Biochemist: The target is a NIPSNAP domain-containing protein from Bacillales: MLYELRIYTIYEGRMDAIQDRFKEHTFRIFTRLGMKVVNFWIDATGQNKLYYVMEFKDMEQRQRLWEQFKNDIEWIQVKRNSEENGGLIVEKIDEYFMNHAEFFRLEN

The starting binder is a nanobody, numbered sequentially rather than by an antibody scheme: QLQLVESGGGLVQAGGSMRLSCAASGTINGYNMGWHRQAPGKQRELVAKINFEIDEYDDSVKGRFTISRDNTKNTVYLQMNSLKVEDTAVYYCAALLLLDKTKIYWGQGTQVTVSS

The two are predicted to dock like this:
Amino acid sequence: MLYELRIYTIYEGRMDAIQDRFKEHTFRIFTRLGMKVVNFWIDATGQNKLYYVMEFKDMEQRQRLWEQFKNDIEWIQVKRNSEENGGLIVEKIDEYFMNHAEFFRLEN
Amino acid sequence: QLQLVESGGGLVQAGGSMRLSCAASGTINGYNMGWHRQAPGKQRELVAKINFEIDEYDDSVKGRFTISRDNTKNTVYLQMNSLKVEDTAVYYCAALLLLDKTKIYWGQGTQVTVSS
């Protein structure tokens, strides 16, 4: 499995908008497209940032599913609607690719 | 090693349009693709980068430039509209390896000259 950490830097005043967009639309679109979110965090230090990890089979699947997401008609409309009156939401996205650390295991 | 070849540069009048192409020697699926430019006396700067949720653009080109790709041809494009004299630069295609971000591959560059 390939894991992708995504770090969003959010424009000032837009942290509520991005959280609402994820909660009300983006997570459901991810699920419909087979895009698995492992976990999601909000920055704890007052920065306008959020963090989440996605799980993919490999880099080929990661590229294909993100391309499907970019071209998804529902996503295009959701993004447009969310930015129409308040302006742009996401300033920057950084990504890091990670493997599972085999020494780390959670007990069920 | 991925090799990149830019094409489509040249001379264009201000207000005109131009499309740059970047052909890769292999699959681009493992790379973040982008365009950079270097104007005379300036450092190389990011112009546009493909991101599947947002495409990132330098503020000076937002609304005028569009980055796109064709994975079946391993090609990335930069559509440049409403060109200005300050867009004059050498434009470089760049490929950042997603699994090793210390590796970035550059094309040879293509000259874009915007005349008034």

Where do they meet?

Structural biologist: Every structure and effect on binding here comes from computation, not experiment. The nanobody's CDR1 and CDR2 lie against a target helix bearing Q63, W66, E67 and K70. CDR2 also reaches the target's strands at R6 and I93, while CDR3 covers target M59, E95 and F97.

Biochemist: Explain what E53D+I54N+L97P does to binding.

Structural biologist: It enhances predicted binding and becomes the running best. In CDR2, the shorter D53 keeps the salt bridge to target R6 but rests on W66, leaving R21, Y8, F69, W75 and I93. Binder N54 retains target I93 but loses V90, and neither leucine nor proline at CDR3 position 97 makes steady contact. These contacts, mostly losses, don't explain the gain.

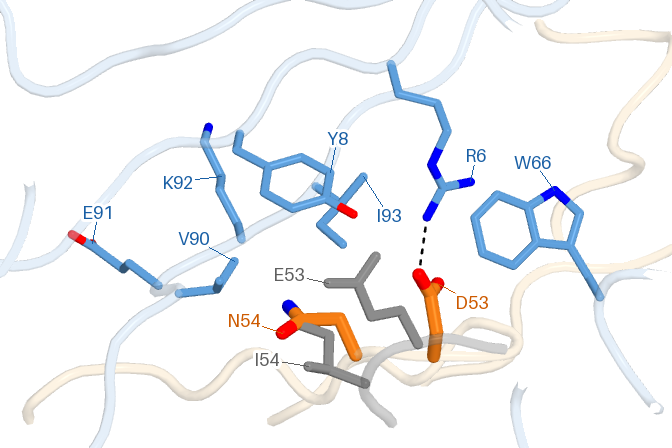
E53D and I54N near target R6, W66 and I93, with old side chains gray, new ones orange and target residues blue. In every panel, a dashed line is a polar contact in that particular model; only those that persist from model to model count as bonds in the text.

Biochemist: Should I expect N32P+D53A to leave binding intact, or change it?

Structural biologist: Expect a large change for the worse, with no reliable placement of the binder. Proline removes the CDR1 amide that hydrogen-bonds to target E95, and alanine removes the charge paired with target R6. Either loss could be responsible.

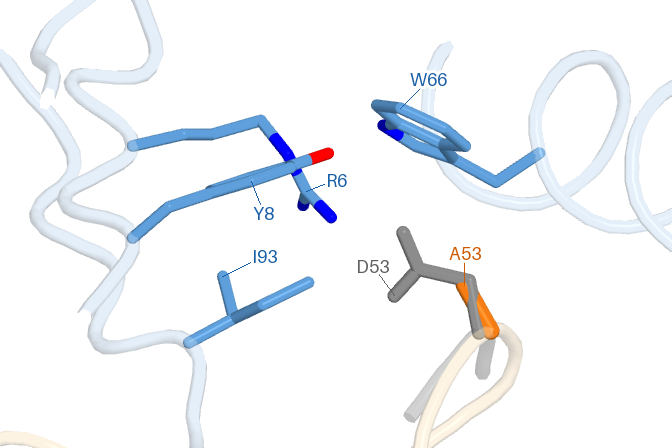
D53A, laid onto the earlier pose, near target R6, Y8, W66 and I93.

Biochemist: Describe the change in predicted affinity from F52E+D53E.

Structural biologist: Predicted affinity falls. Binder F52 lies against target Q63 and W66, with a backbone hydrogen bond to K70. E52 keeps W66 and pairs with target R6 and R62, while binder E53 leaves R6 for Y8, F69 and W75. The new salt bridges apparently don't repay what is lost.

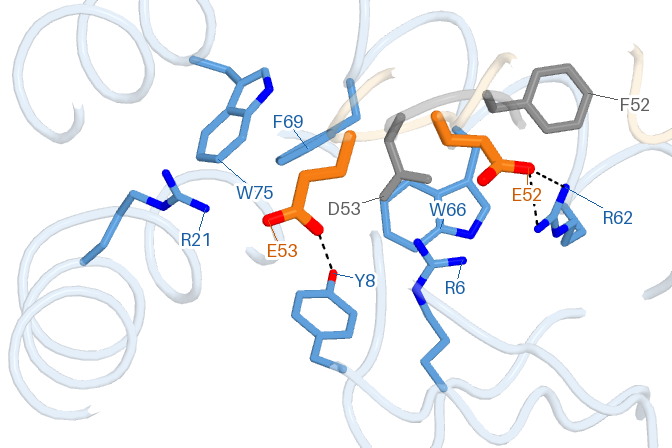
F52E and D53E among target R6, Y8, R62, W66, F69 and W75.

Biochemist: What does N29F+E56D do to binding?

Structural biologist: It severely impairs modelled binding. Binder N29 has a backbone hydrogen bond to target Q63, and binder E56 rests against target K92. A bulky ring or a shorter acid may fit poorly, but the mutant's placement is too uncertain to tell.

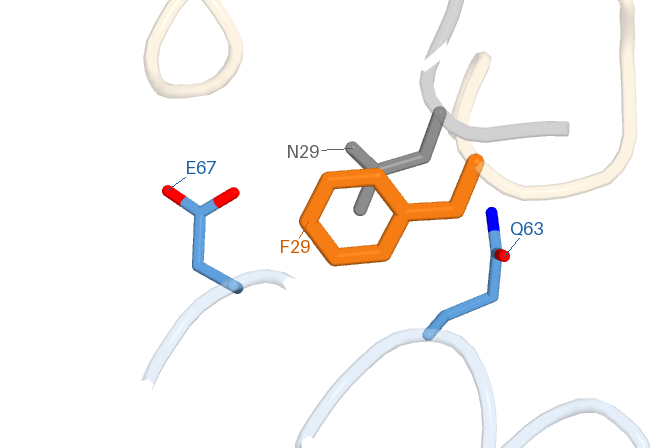
N29F beside target Q63 and E67.

Biochemist: Would N32D+F52G+N54A leave binding intact?

Structural biologist: No, the prediction is far worse, and no convincing complex emerges. D32 puts an acid where the binder's amide bonded to target E95, inviting repulsion. Glycine strips the ring from the target helix, and alanine trims the side chain touching target I93.

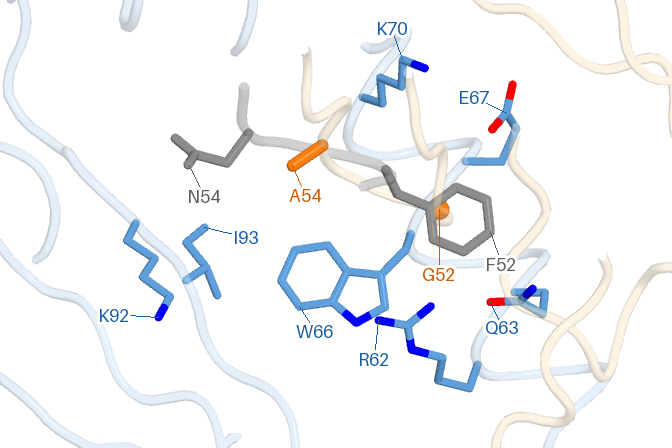
F52G and N54A near target Q63, W66, K70 and I93.

Biochemist: How does predicted affinity respond to D55L+L99Y?

Structural biologist: It falls steeply, leaving the binding geometry unresolved. Binder D55 only grazes target E91, whereas L99 in CDR3 sits on the hydrophobic target pair M59 and F97. Tyrosine may be too large there, though its effect isn't isolated.

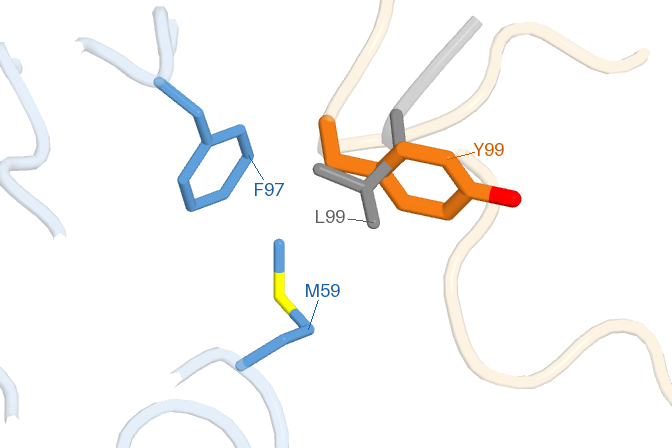
L99Y beside target M59 and F97.

Biochemist: Explain the effect of K49G+N51I+E56I.

Structural biologist: It greatly impairs predicted binding, with no dependable pose. These CDR2 residues make modest contacts: K49 skims target D94, N51 skims target K70, I93 and E95, and E56 leans on target K92. Removing polar groups beside so charged a surface may be costly, but the contacts alone don't explain the drop.

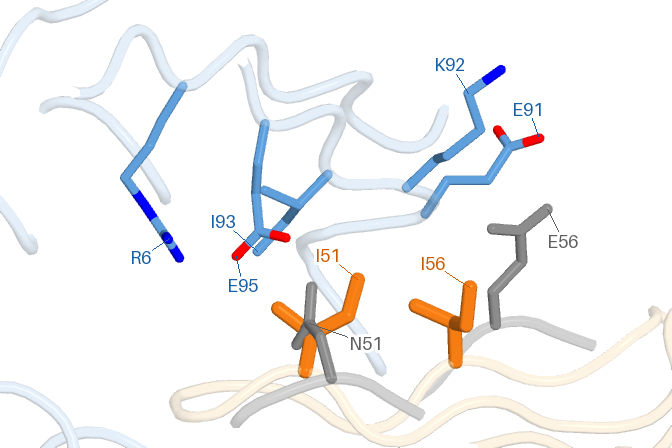
N51I and E56I near target K92, I93 and E95.

Biochemist: Should I expect D53E+L99V+K101N to change binding?

Structural biologist: Yes, expect it to be much worse, with the binder's position uncertain. Binder K101 forms a salt bridge with target E95 and hydrogen-bonds to its backbone; asparagine lacks that charge and reach. Valine offers less to target M59 and F97, and glutamate lengthens the acid facing target R6.

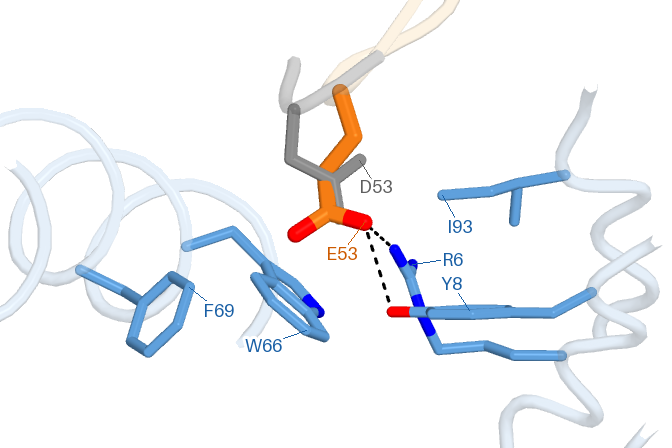
D53E near target R6, Y8, W66, F69 and I93.

Biochemist: Describe what happens to predicted affinity with G30N+N51G.

Structural biologist: It rises sharply, making this the running best. Binder N30 brushes target M59 as well as Q63. Where N51 made only glancing contacts, G51 forms a backbone hydrogen bond to target K70. Binder F52 gains target E67, and D53 settles against target R6, though near the like charge of E95; binder N54 loosens from target I93. Glycine plausibly lets CDR2 sit closer to the helix, but either mutation could contribute.

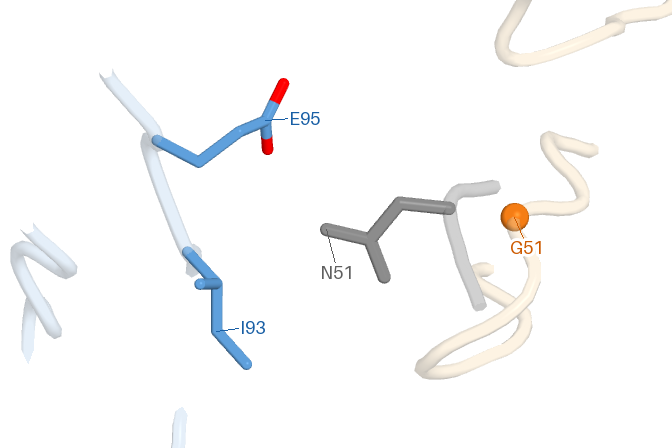
N51G near target I93 and E95.

Biochemist: What does N29Y+F52S+N54L do to binding?

Structural biologist: It strongly impairs computed binding. Binder Y29 adds contacts with target E60 and R64, and L54 covers target V90 and I93. But S52 rests on target W66, giving up phenylalanine's packing against Q63 and E67 and its backbone bond to E67. I suspect that loss outweighs the additions.

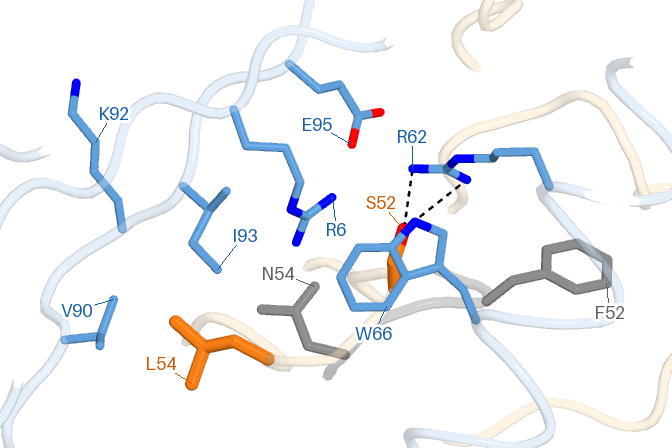
F52S and N54L near target W66, V90 and I93.

Biochemist: Does N32R+D53L+L99K leave binding intact?

Structural biologist: No, predicted binding is far worse, and the pose shifts. Binder R32 pairs with target E95 but approaches the positive R62. L53 trades salt bridges to target R6 and R62 for packing on W75 and I93, and K99 keeps target M59 but loses F97. Binder G51 also loses its bond to target K70. The more positive binder probably suits those arginines poorly.

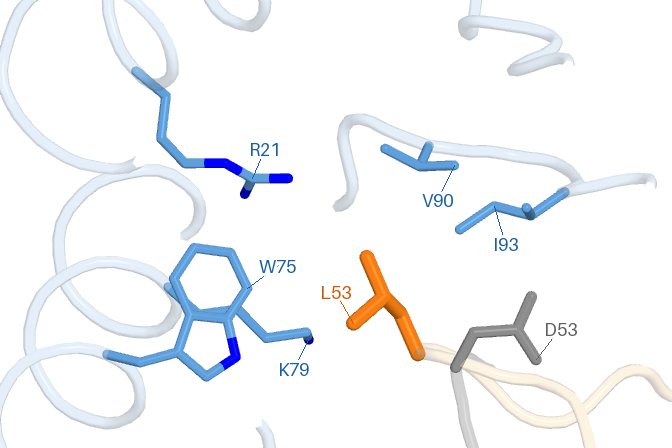
D53L near target W75, V90 and I93, with the old binder laid onto the new pose.

Biochemist: How does predicted affinity change with N32H+D53E+N54A?

Structural biologist: It drops a long way. The mutations alter the binder's hydrogen-bond partner for target E95, lengthen the acid held by target R6 and R62, and trim a light contact with target K70 and I93. Without a trustworthy complex, I can't separate their effects.

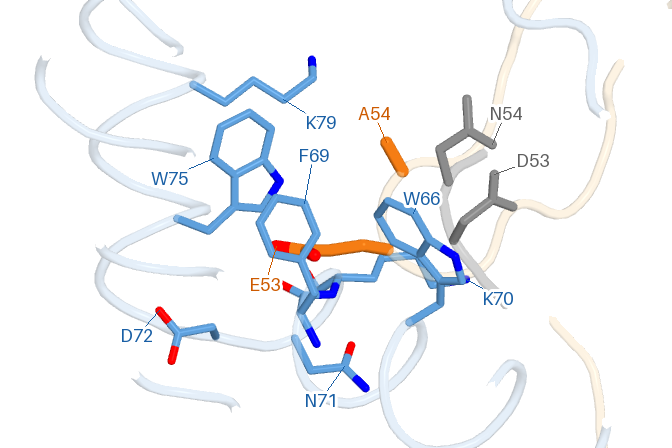
D53E and N54A, laid onto the earlier pose, near target W66, F69, K70 and W75.

Biochemist: Explain what N32R+F52Q does.

Structural biologist: It impairs predicted binding. Binder R32 turns the hydrogen bond with target E95 into a salt bridge, but Q52 leaves target Q63 and E67 for R62 and W66. Binder D53 moves toward target Y8, F69 and W75. The added charge pair seems not to compensate for this rearrangement of CDR2.

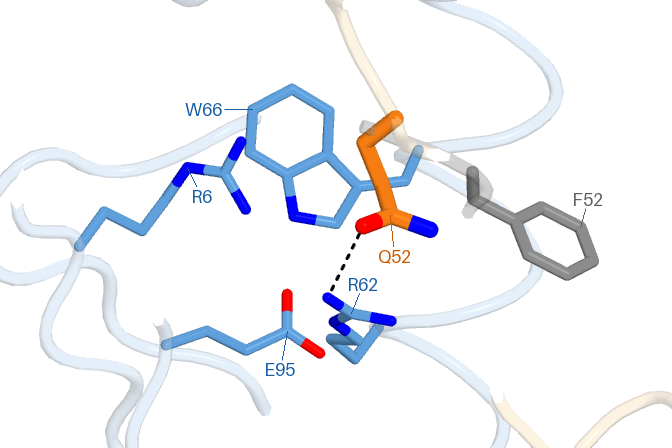
F52Q near target R6, R62, W66 and E95, with the old binder laid onto the new pose.

Biochemist: Should I expect N30Q+G51T+L98I to change binding?

Structural biologist: Expect a marked change for the worse. Binder Q30 still only brushes target M59 and Q63, and I98 keeps target F97 while exchanging E95 for M59. T51 loses the backbone bond to target K70, perhaps because a branched residue restricts the loop.

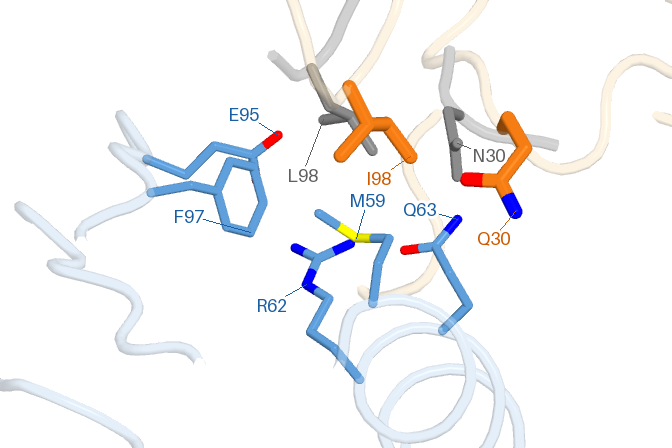
L98I and N30Q near target M59, Q63, E95 and F97.

Biochemist: Describe the change in predicted affinity from D53E+N54I.

Structural biologist: It falls heavily. Restoring these starting residues extends binder E53 to target R21, Y8 and W75, and lays I54 across target V90, K92 and I93. Elsewhere, salt bridges from binder D55 to target K70 and binder K101 to target E95 disappear. Richer local contacts may come at the expense of the wider fit.

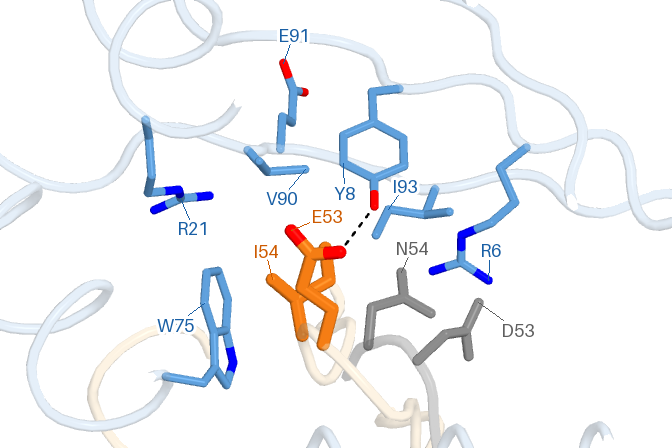
D53E and N54I near target R6, Y8, R21, V90 and I93, with the old binder laid onto the new pose.

Biochemist: What does N30F+G51N+D53S do to binding?

Structural biologist: It greatly weakens modelled binding, and the binder finds no well-defined position. Serine cannot form the salt bridges to target R6 and R62, asparagine replaces the glycine bonded to target K70, and phenylalanine adds bulk near target M59 and Q63. Any of these could matter.

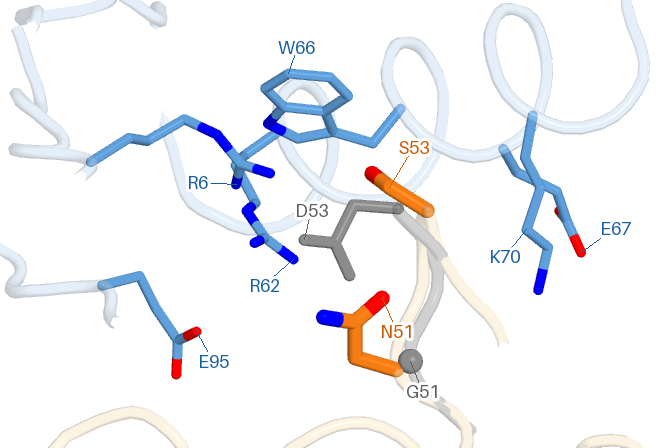
D53S and G51N, laid onto the earlier pose, near target R6, R62, W66 and K70.

Biochemist: Would L96Y+I104T leave binding intact, or change it?

Structural biologist: It changes predicted binding for the better and becomes the running best. Neither CDR3 position touches the target steadily, before or after, although binder N30 gains a hydrogen bond to target Q63. An indirect effect on loop shape is possible, but direct contacts don't explain it.

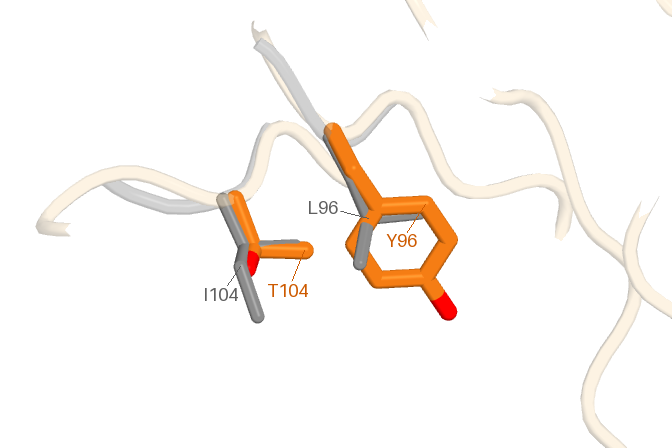
L96Y and I104T in the binder, with no target residue close enough to draw.

Biochemist: How does predicted affinity respond to N30I+F52I+K101I?

Structural biologist: It falls sharply. Binder I30 loses target M59 and the hydrogen bond to Q63. I52 touches target W66 and E67 but lacks the backbone bond, and I101 gives up target E95 and Y96. Binder G51 and D55 also lose their bonds to target K70. Hydrophobic bulk seems a poor substitute for this polar network.

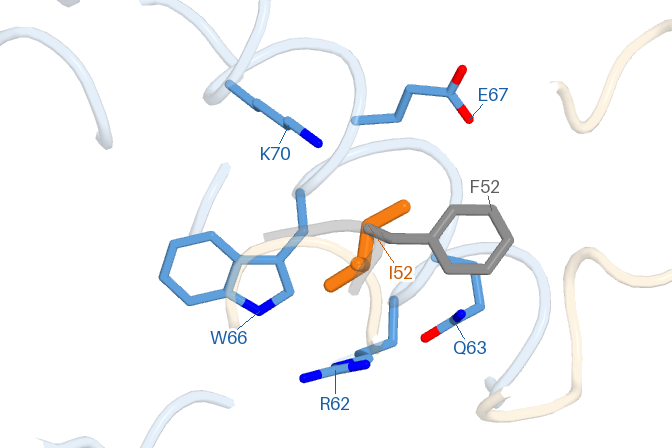
F52I near target Q63, W66, E67 and K70.

Biochemist: Explain what N30G+G51N does to binding.

Structural biologist: It badly impairs predicted binding. Binder G30 merely grazes target Q63, N51 loses the backbone bond to target K70, and F52 lets go of target E67. This reversal supports the value of N30 and G51 together, without separating them.

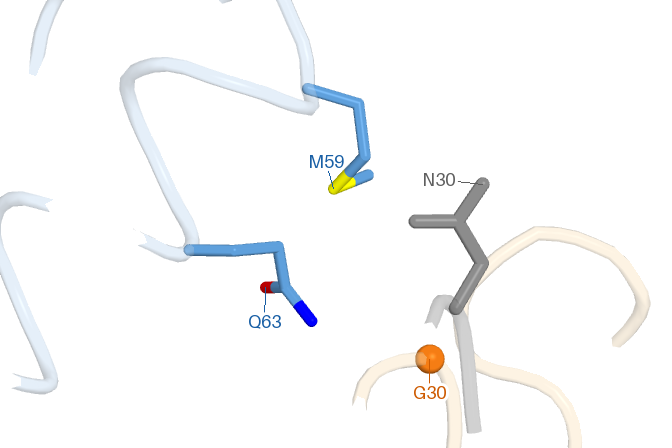
N30G beside target M59 and Q63.

Biochemist: Which design is best overall?

Structural biologist: The one carrying G30N+N51G+E53D+I54N+L96Y+L97P+I104T, which has a confidently modelled interface and is predicted to bind far better than the start: QLQLVESGGGLVQAGGSMRLSCAASGTINNYNMGWHRQAPGKQRELVAKIGFDNDEYDDSVKGRFTISRDNTKNTVYLQMNSLKVEDTAVYYCAAYPLLDKTKTYWGQGTQVTVSS

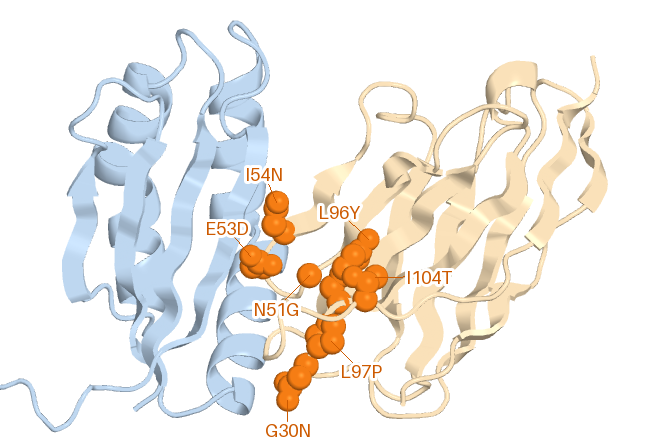
The whole final complex, target pale blue and binder pale orange, with side chains that differ from the start as orange spheres.

Biochemist: What does this target want from a binder?

Structural biologist: The mutations come in groups, so individual preferences are inferences. Along the target helix, the predictions favor an amide at binder position 30 for M59 and Q63, glycine at 51 for a backbone bond to K70, and phenylalanine at 52 against Q63 and E67. They favor a short acid at 53 for target R6, with binder D55 pairing with target K70. In CDR3, they favor leucines at 98 and 99 over target M59 and F97, and lysine at 101 for target E95.

Mutants that lengthen or neutralize binder D53, put a side chain on G51, or replace N32, F52, L99 or K101 all fare worse in the predictions. Avoid adding a salt bridge or hydrophobic contact at the cost of CDR2's backbone bonds to the helix.